User: This site on a transposase mixes exposed hydrophobic side chains with charged and polar ones, so a binder has to cover the greasy surface while accommodating its polar neighbours. How does a 78-residue minibinder manage that?

Target sequence: MGFILDIFTLALYIPFLQVDEEEISRNAVHLKKYSWFQALLNDQTFRELIIYNQDVRRVIGRFKTDKLHHKRYNIRCERKLLQALRRAM

Starting binder: SPYATRDVAEEIRRALASPDADAEFEAFIERLRRSFEEAPERPSPEHQRRFEAAVREIYASLRPKQRRNNRRLERLLN

Predicted complex (target, then binder):
Amino acid sequence: MGFILDIFTLALYIPFLQVDEEEISRNAVHLKKYSWFQALLNDQTFRELIIYNQDVRRVIGRFKTDKLHHKRYNIRCERKLLQALRRAM
Amino acid sequence: SPYATRDVAEEIRRALASPDADAEFEAFIERLRRSFEEAPERPSPEHQRRFEAAVREIYASLRPKQRRNNRRLERLLN
């Protein structure tokens, strides 16, 4: 029964298809202060991925807003975002 | 059959993540149709139509929301 797909079961996956838009927006706005993030936004390919790509957007949404001003954590976020951008290209 | 329910959900997500989401989604629908034809245990034509309709309805419900959210983020980052 490899094709017996339950429409109800498919609908249960809908919440997991979505990303936390509020966290993404909040973190992106906070990250605008940092020159490394501004540099990413100035690259048209990276800018498009940040705005549209759900995998890249999910990474941004997972950043902890209250830790973004901590130097070591901020550098870790930059590395994680660059990794996500490279995977999405 | 190559498509379990989780894989269908993942293909919808992948299409939504693309700048050319509608084209990617239609390409996925075509792959889905071909997988029905190649399956050892082919579902009935009625079941195939119902399943495809459900997949399309889910995509149609998510796509406009994603466009709005993408435009909102673009404005915030300007």

Advisor: It uses mainly its first and third helices, which lie against a largely helical surface including target F3, L10, I14, L17 and K32. All structures and outcomes here come from computer prediction, with no laboratory measurement behind them. Each step is compared with the baseline, the best design so far.

User: What do H47Y, F51M and N78Q do?

Advisor: Together they are expected to help, and they become the baseline. In helix 3, H47 only grazes the target, whereas Y47 lies against target F3 and D6 and hydrogen-bonds to D6. M51 trades target L5 for F3 and I7, while the terminal Q78 loses hydrogen bonds to target K32 and R47. Better coverage around F3 may outweigh that loss, though no single change can take the credit.

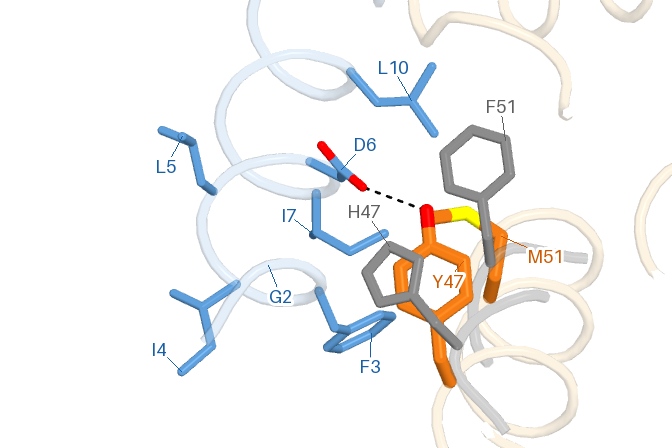
F51M and H47Y near target F3, D6 and I7, with old side chains gray, new ones orange and target residues blue. Here and below, any dashes link polar atoms that lie close in one sampled model; the discussion ignores those that don't recur across predictions.

User: What about L62N, in helix 3?

Advisor: It is expected to hurt, so L62 stays. Leucine rests against target L17 and Q18, while asparagine offers only a hydrogen bond to Q18, and binder I12 also leaves L17. The bond probably cannot repay the lost hydrophobic contact.

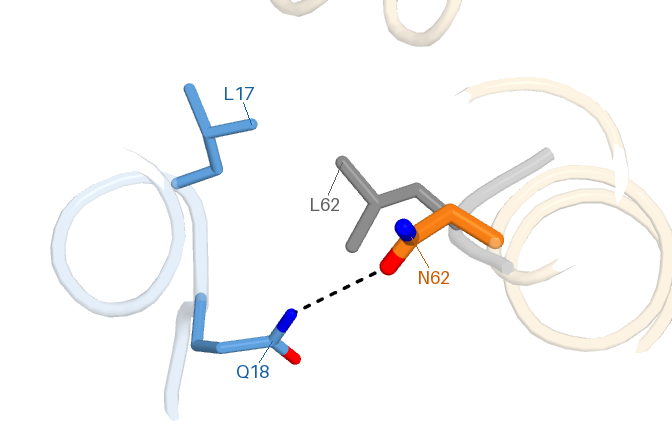
L62N beside target L17 and Q18.

User: And A17T, in helix 1?

Advisor: This is also expected to hurt, and is dropped. Alanine's backbone hydrogen bond to target N53 gives way to packing against N53 and Q54 and a bond to the Q54 backbone. Binder Q66 loses its contact with Q54, but these exchanges do not clearly explain the result.

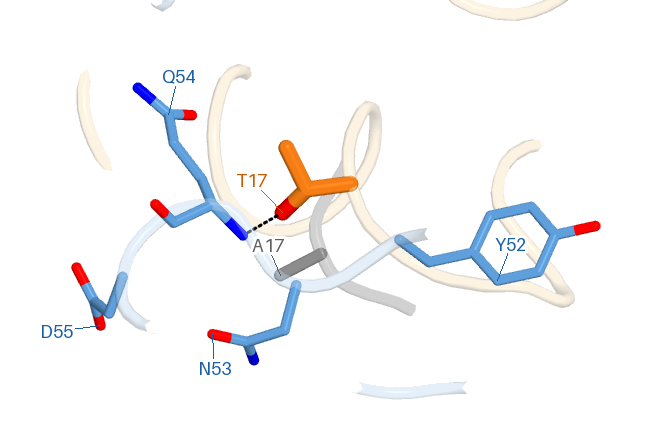
A17T beside target N53 and Q54.

User: How do L16F, A54V and L77E fare?

Advisor: They are expected to hurt, so the baseline stands. Near the binder's end, L77 nestles among target A28, K32 and L41, and its backbone bonds to R47. Glutamate hardly engages that patch, plausibly because a charge is costly to bury. F16 gains target E21, and V54 keeps target I7 but loses F3, so the blame may be shared.

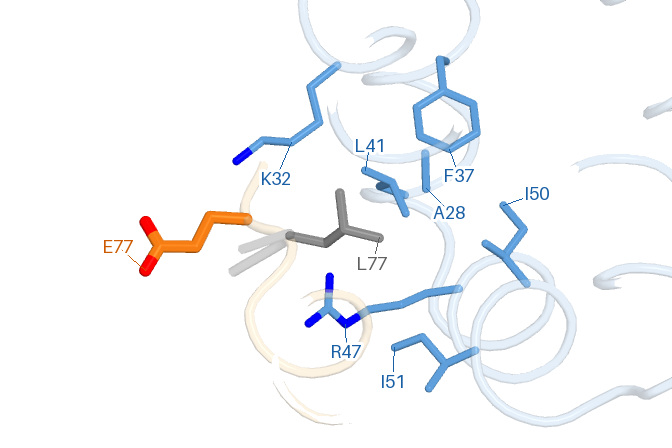
L77E near target A28, K32, L41 and R47.

User: What happens with R13M?

Advisor: This change is expected to help and is carried forward. In helix 1, arginine touches target L17 and forms a salt bridge with D55. Methionine gives up the bridge but spreads across target I14, L17 and Q18, suggesting that nonpolar coverage is worth more here. Meanwhile binder Q66 gains a hydrogen bond to target E21, and binder L62 stops packing against L17 and Q18.

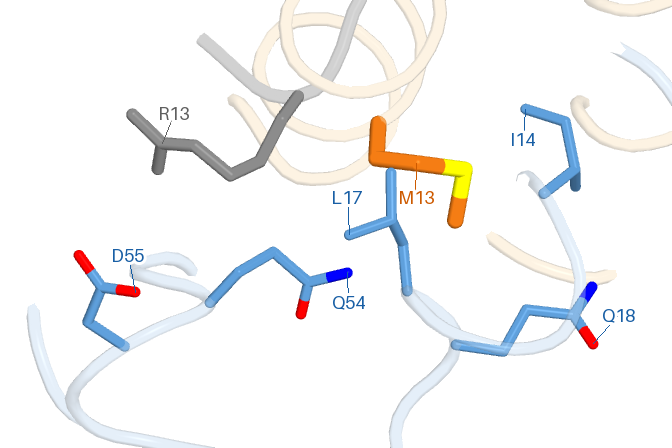
R13M near target I14, L17, Q18 and D55.

User: What does L62N do on this baseline?

Advisor: Now it is expected to help, and it is kept. L62 only brushes target I14 and Q18 here, and N62 just grazes Q18. With M13 covering target L17, removing the leucine presumably costs little. The gain may lie elsewhere, as binder E46 meets target F3 and binder L73 meets target I24. The same change can go either way depending on its neighbours.

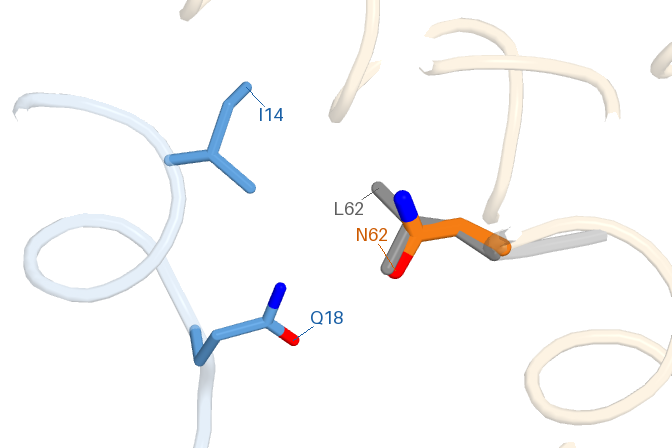
L62N beside target I14 and Q18.

User: What about P45A, N69S and E74R?

Advisor: This step is expected to hurt badly and is discarded. R74 retains glutamate's contacts with target I51 and Y52 and adds a salt bridge to E48, but brings positive charge close to target R47. S69 adds a hydrogen bond to target E21. Position 45 has no steady contact either way, yet nearby binder E46 and Y47 lose target F3 and G2, respectively. Repulsion or an altered start to helix 3 could be responsible.

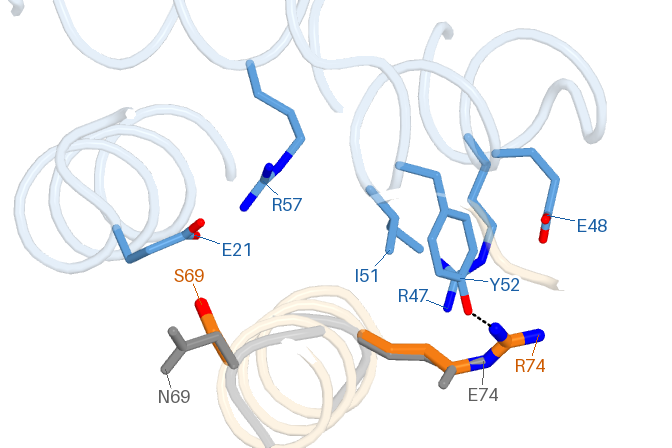
E74R and N69S near target E21, R47, E48 and Y52.

User: And M13V, A39S and M51F?

Advisor: They are expected to make little difference, and the baseline stays. The shorter V13 leaves target I14 and L17 for Q54, while binder I12 picks up I14, perhaps compensating. F51 keeps target I7 but loses D6, and loop position 39 has no lasting contact before or after.

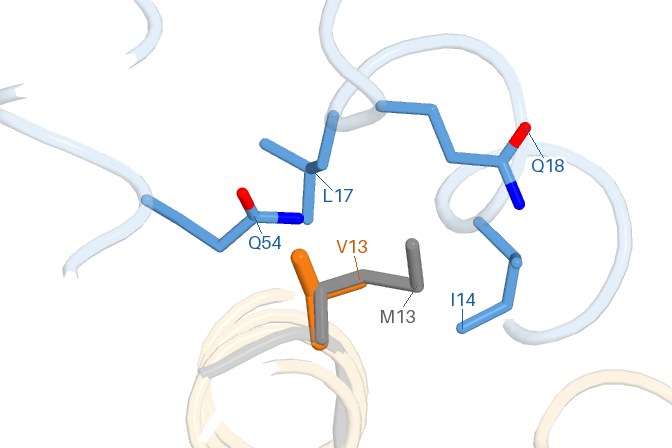
M13V near target I14, L17 and Q54.

User: How about M13L, R50E and R71E?

Advisor: The combination is expected to help and becomes the baseline. L13 holds target I14 and L17 and adds Q18, while binder I12 gains target L10 and I14, and binder R6 gains L17. Position 50 touches target F3 with either charge, and position 71 makes no steady contact. A snugger helix 1 is a plausible cause, though the charge reversals may contribute.

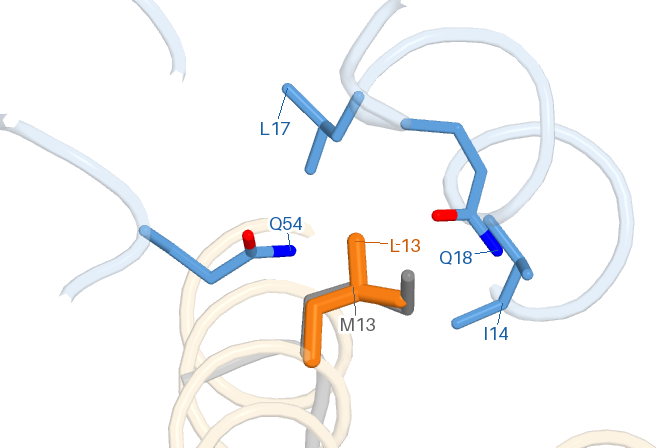
M13L near target I14, L17 and Q18.

User: What does L73H do?

Advisor: It is expected to hurt, so leucine remains. From helix 3, L73 spans target I24 and I51, whereas histidine reaches only I24. A polar ring probably suits these two aliphatic side chains less well. Farther away, binder Y47 loses its hydrogen bond to target D6.

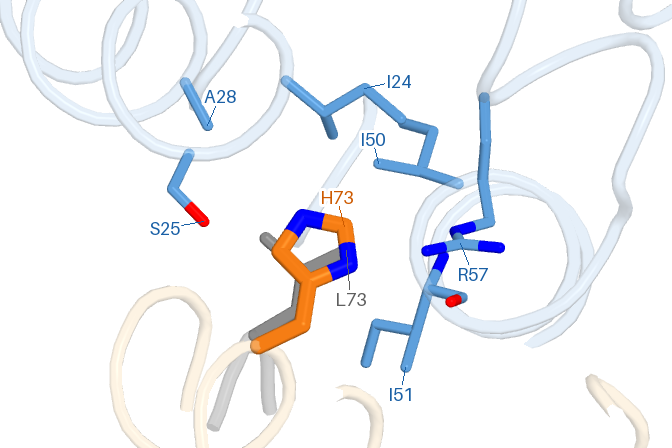
L73H near target I24 and I51.

User: What about E10L, R14V and I58K?

Advisor: These are expected to hurt and are not kept. In helix 3, I58 sits against target L10 and I14; lysine swaps I14 for A11 and brings a charge to a greasy surface, a likely penalty. The binder's new L10 gains target L17, and position 14 still only skims target Q54. The three effects cannot be separated.

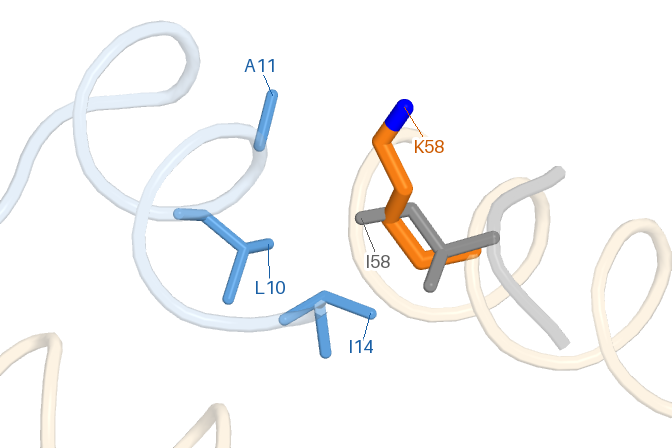
I58K near target L10, A11 and I14.

User: And R6M, L13S and E50R?

Advisor: They are expected to hurt a great deal, leaving the baseline in place. S13 hydrogen-bonds to target Q54 but abandons leucine's contacts with I14, L17 and Q18. M6 also loses target L17, while position 50 stays against target F3. Uncovering that hydrophobic patch is the likeliest cause, although serine is not tested alone.

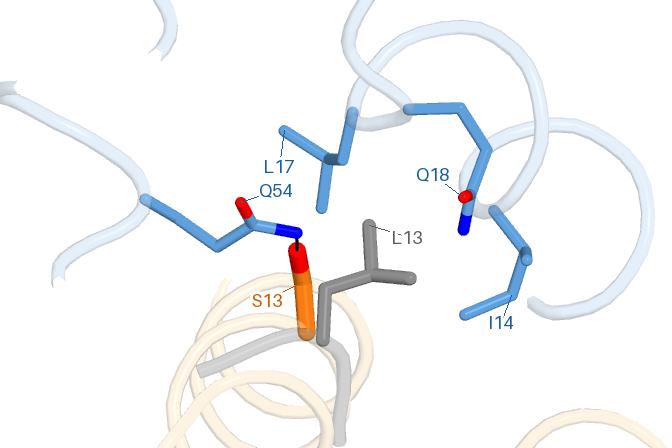
L13S near target I14, L17, Q18 and Q54.

User: How does A17S fare?

Advisor: No real change is expected, so alanine stays. Serine keeps the contact with target Q54 and bonds to the backbone of target Y52, but binder E74 loses its own bond to Y52. The polar gains and losses may cancel.

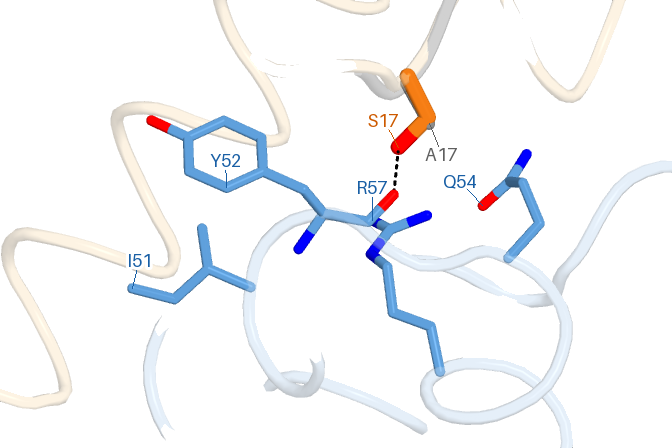
A17S beside target Y52 and Q54.

User: And P19S, in the loop after helix 1?

Advisor: It is expected to be neutral and is not adopted. Both residues lie against target Y52, and serine adds a hydrogen bond to target E48. Such a bond may earn little when water can serve either partner.

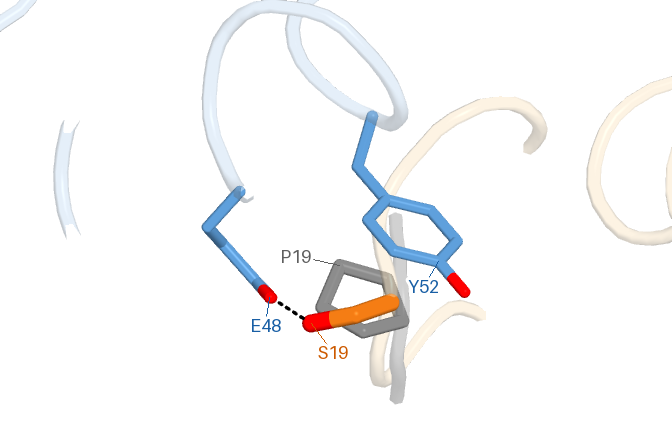
P19S beside target E48 and Y52.

User: What happens with R6P?

Advisor: The design is expected to do about as well, and R6 is retained. Proline keeps target Y13 but loses L17. The binder's first residues seem to rearrange at little cost: T5 leaves target T9 and L10, while A4 meets target D6 and T9, and binder S1 bonds to D6.

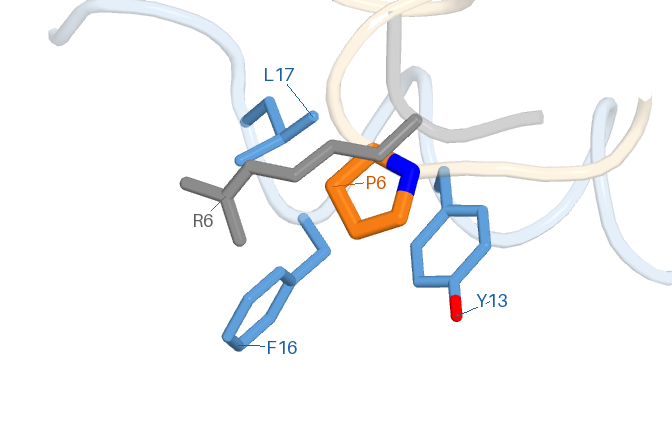
R6P near target Y13, F16 and L17.

User: What about M51F alone?

Advisor: It is expected neither to help nor to hurt, so M51 remains. Methionine touches target D6 and I7, and phenylalanine touches D6 and L10, apparently exchanging one hydrophobic contact for a comparable one.

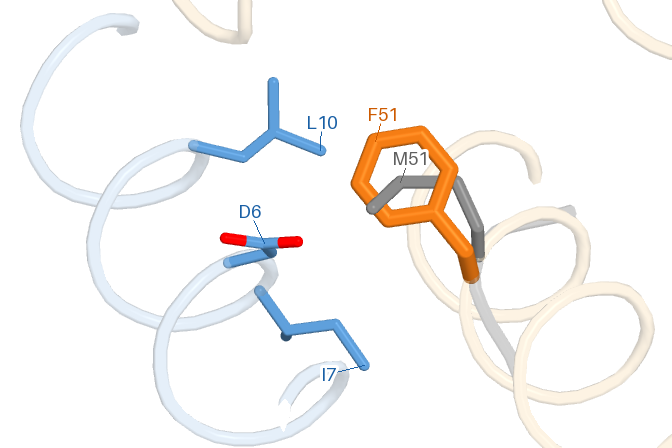
M51F near target D6, I7 and L10.

User: And R6M, E50L and N69M?

Advisor: Together they are expected to hurt and are set aside. M6 keeps target Y13 but loses L17, a loss tolerated with proline. L50 and M69 touch target F3 and E21, respectively, as their predecessors do, while binder E46 leaves F3. The contacts offer no clear explanation.

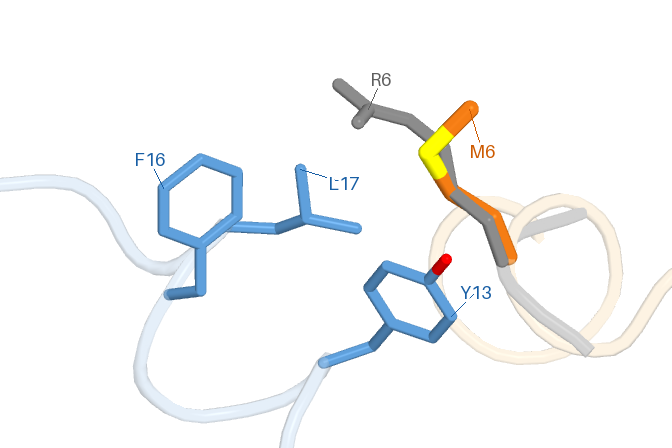
R6M near target Y13, F16 and L17.

User: Which design comes out best, and what does this target want?

Advisor: The best carries R13L, H47Y, R50E, F51M, L62N, R71E and N78Q. It is predicted to be far better than the start, with a confidently modelled interface.

Final binder: SPYATRDVAEEILRALASPDADAEFEAFIERLRRSFEEAPERPSPEYQREMEAAVREIYASNRPKQRRNNERLERLLQ

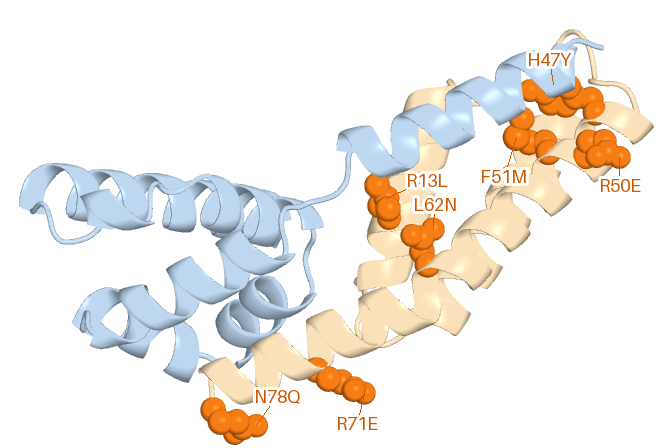
The final complex, with the target pale blue, the binder pale orange and side chains that differ from the start as orange spheres.

The predictions favor nonpolar coverage of target L10, I14 and L17, supplied by binder I12, L13 and I58, with methionine also serving at 13. Around target F3, D6 and I7, they favor binder Y47, which both packs and hydrogen-bonds, alongside methionine or phenylalanine at 51. At the other end, binder L73 covers target I24 and I51, and binder L77 sits against target A28, K32 and L41. Binder Q66 and E74 add hydrogen bonds to target E21 and Y52, respectively.

Designs with polar or charged residues at binder positions 13, 58, 73 or 77 fare worse, as does one with arginine at 74 near target R47, though much of that evidence comes from combined changes. Extra hydrogen bonds from binder positions 17 and 19 bring no predicted gain, and asparagine at 62 is favored only once the leucine it replaces has stopped packing against the target.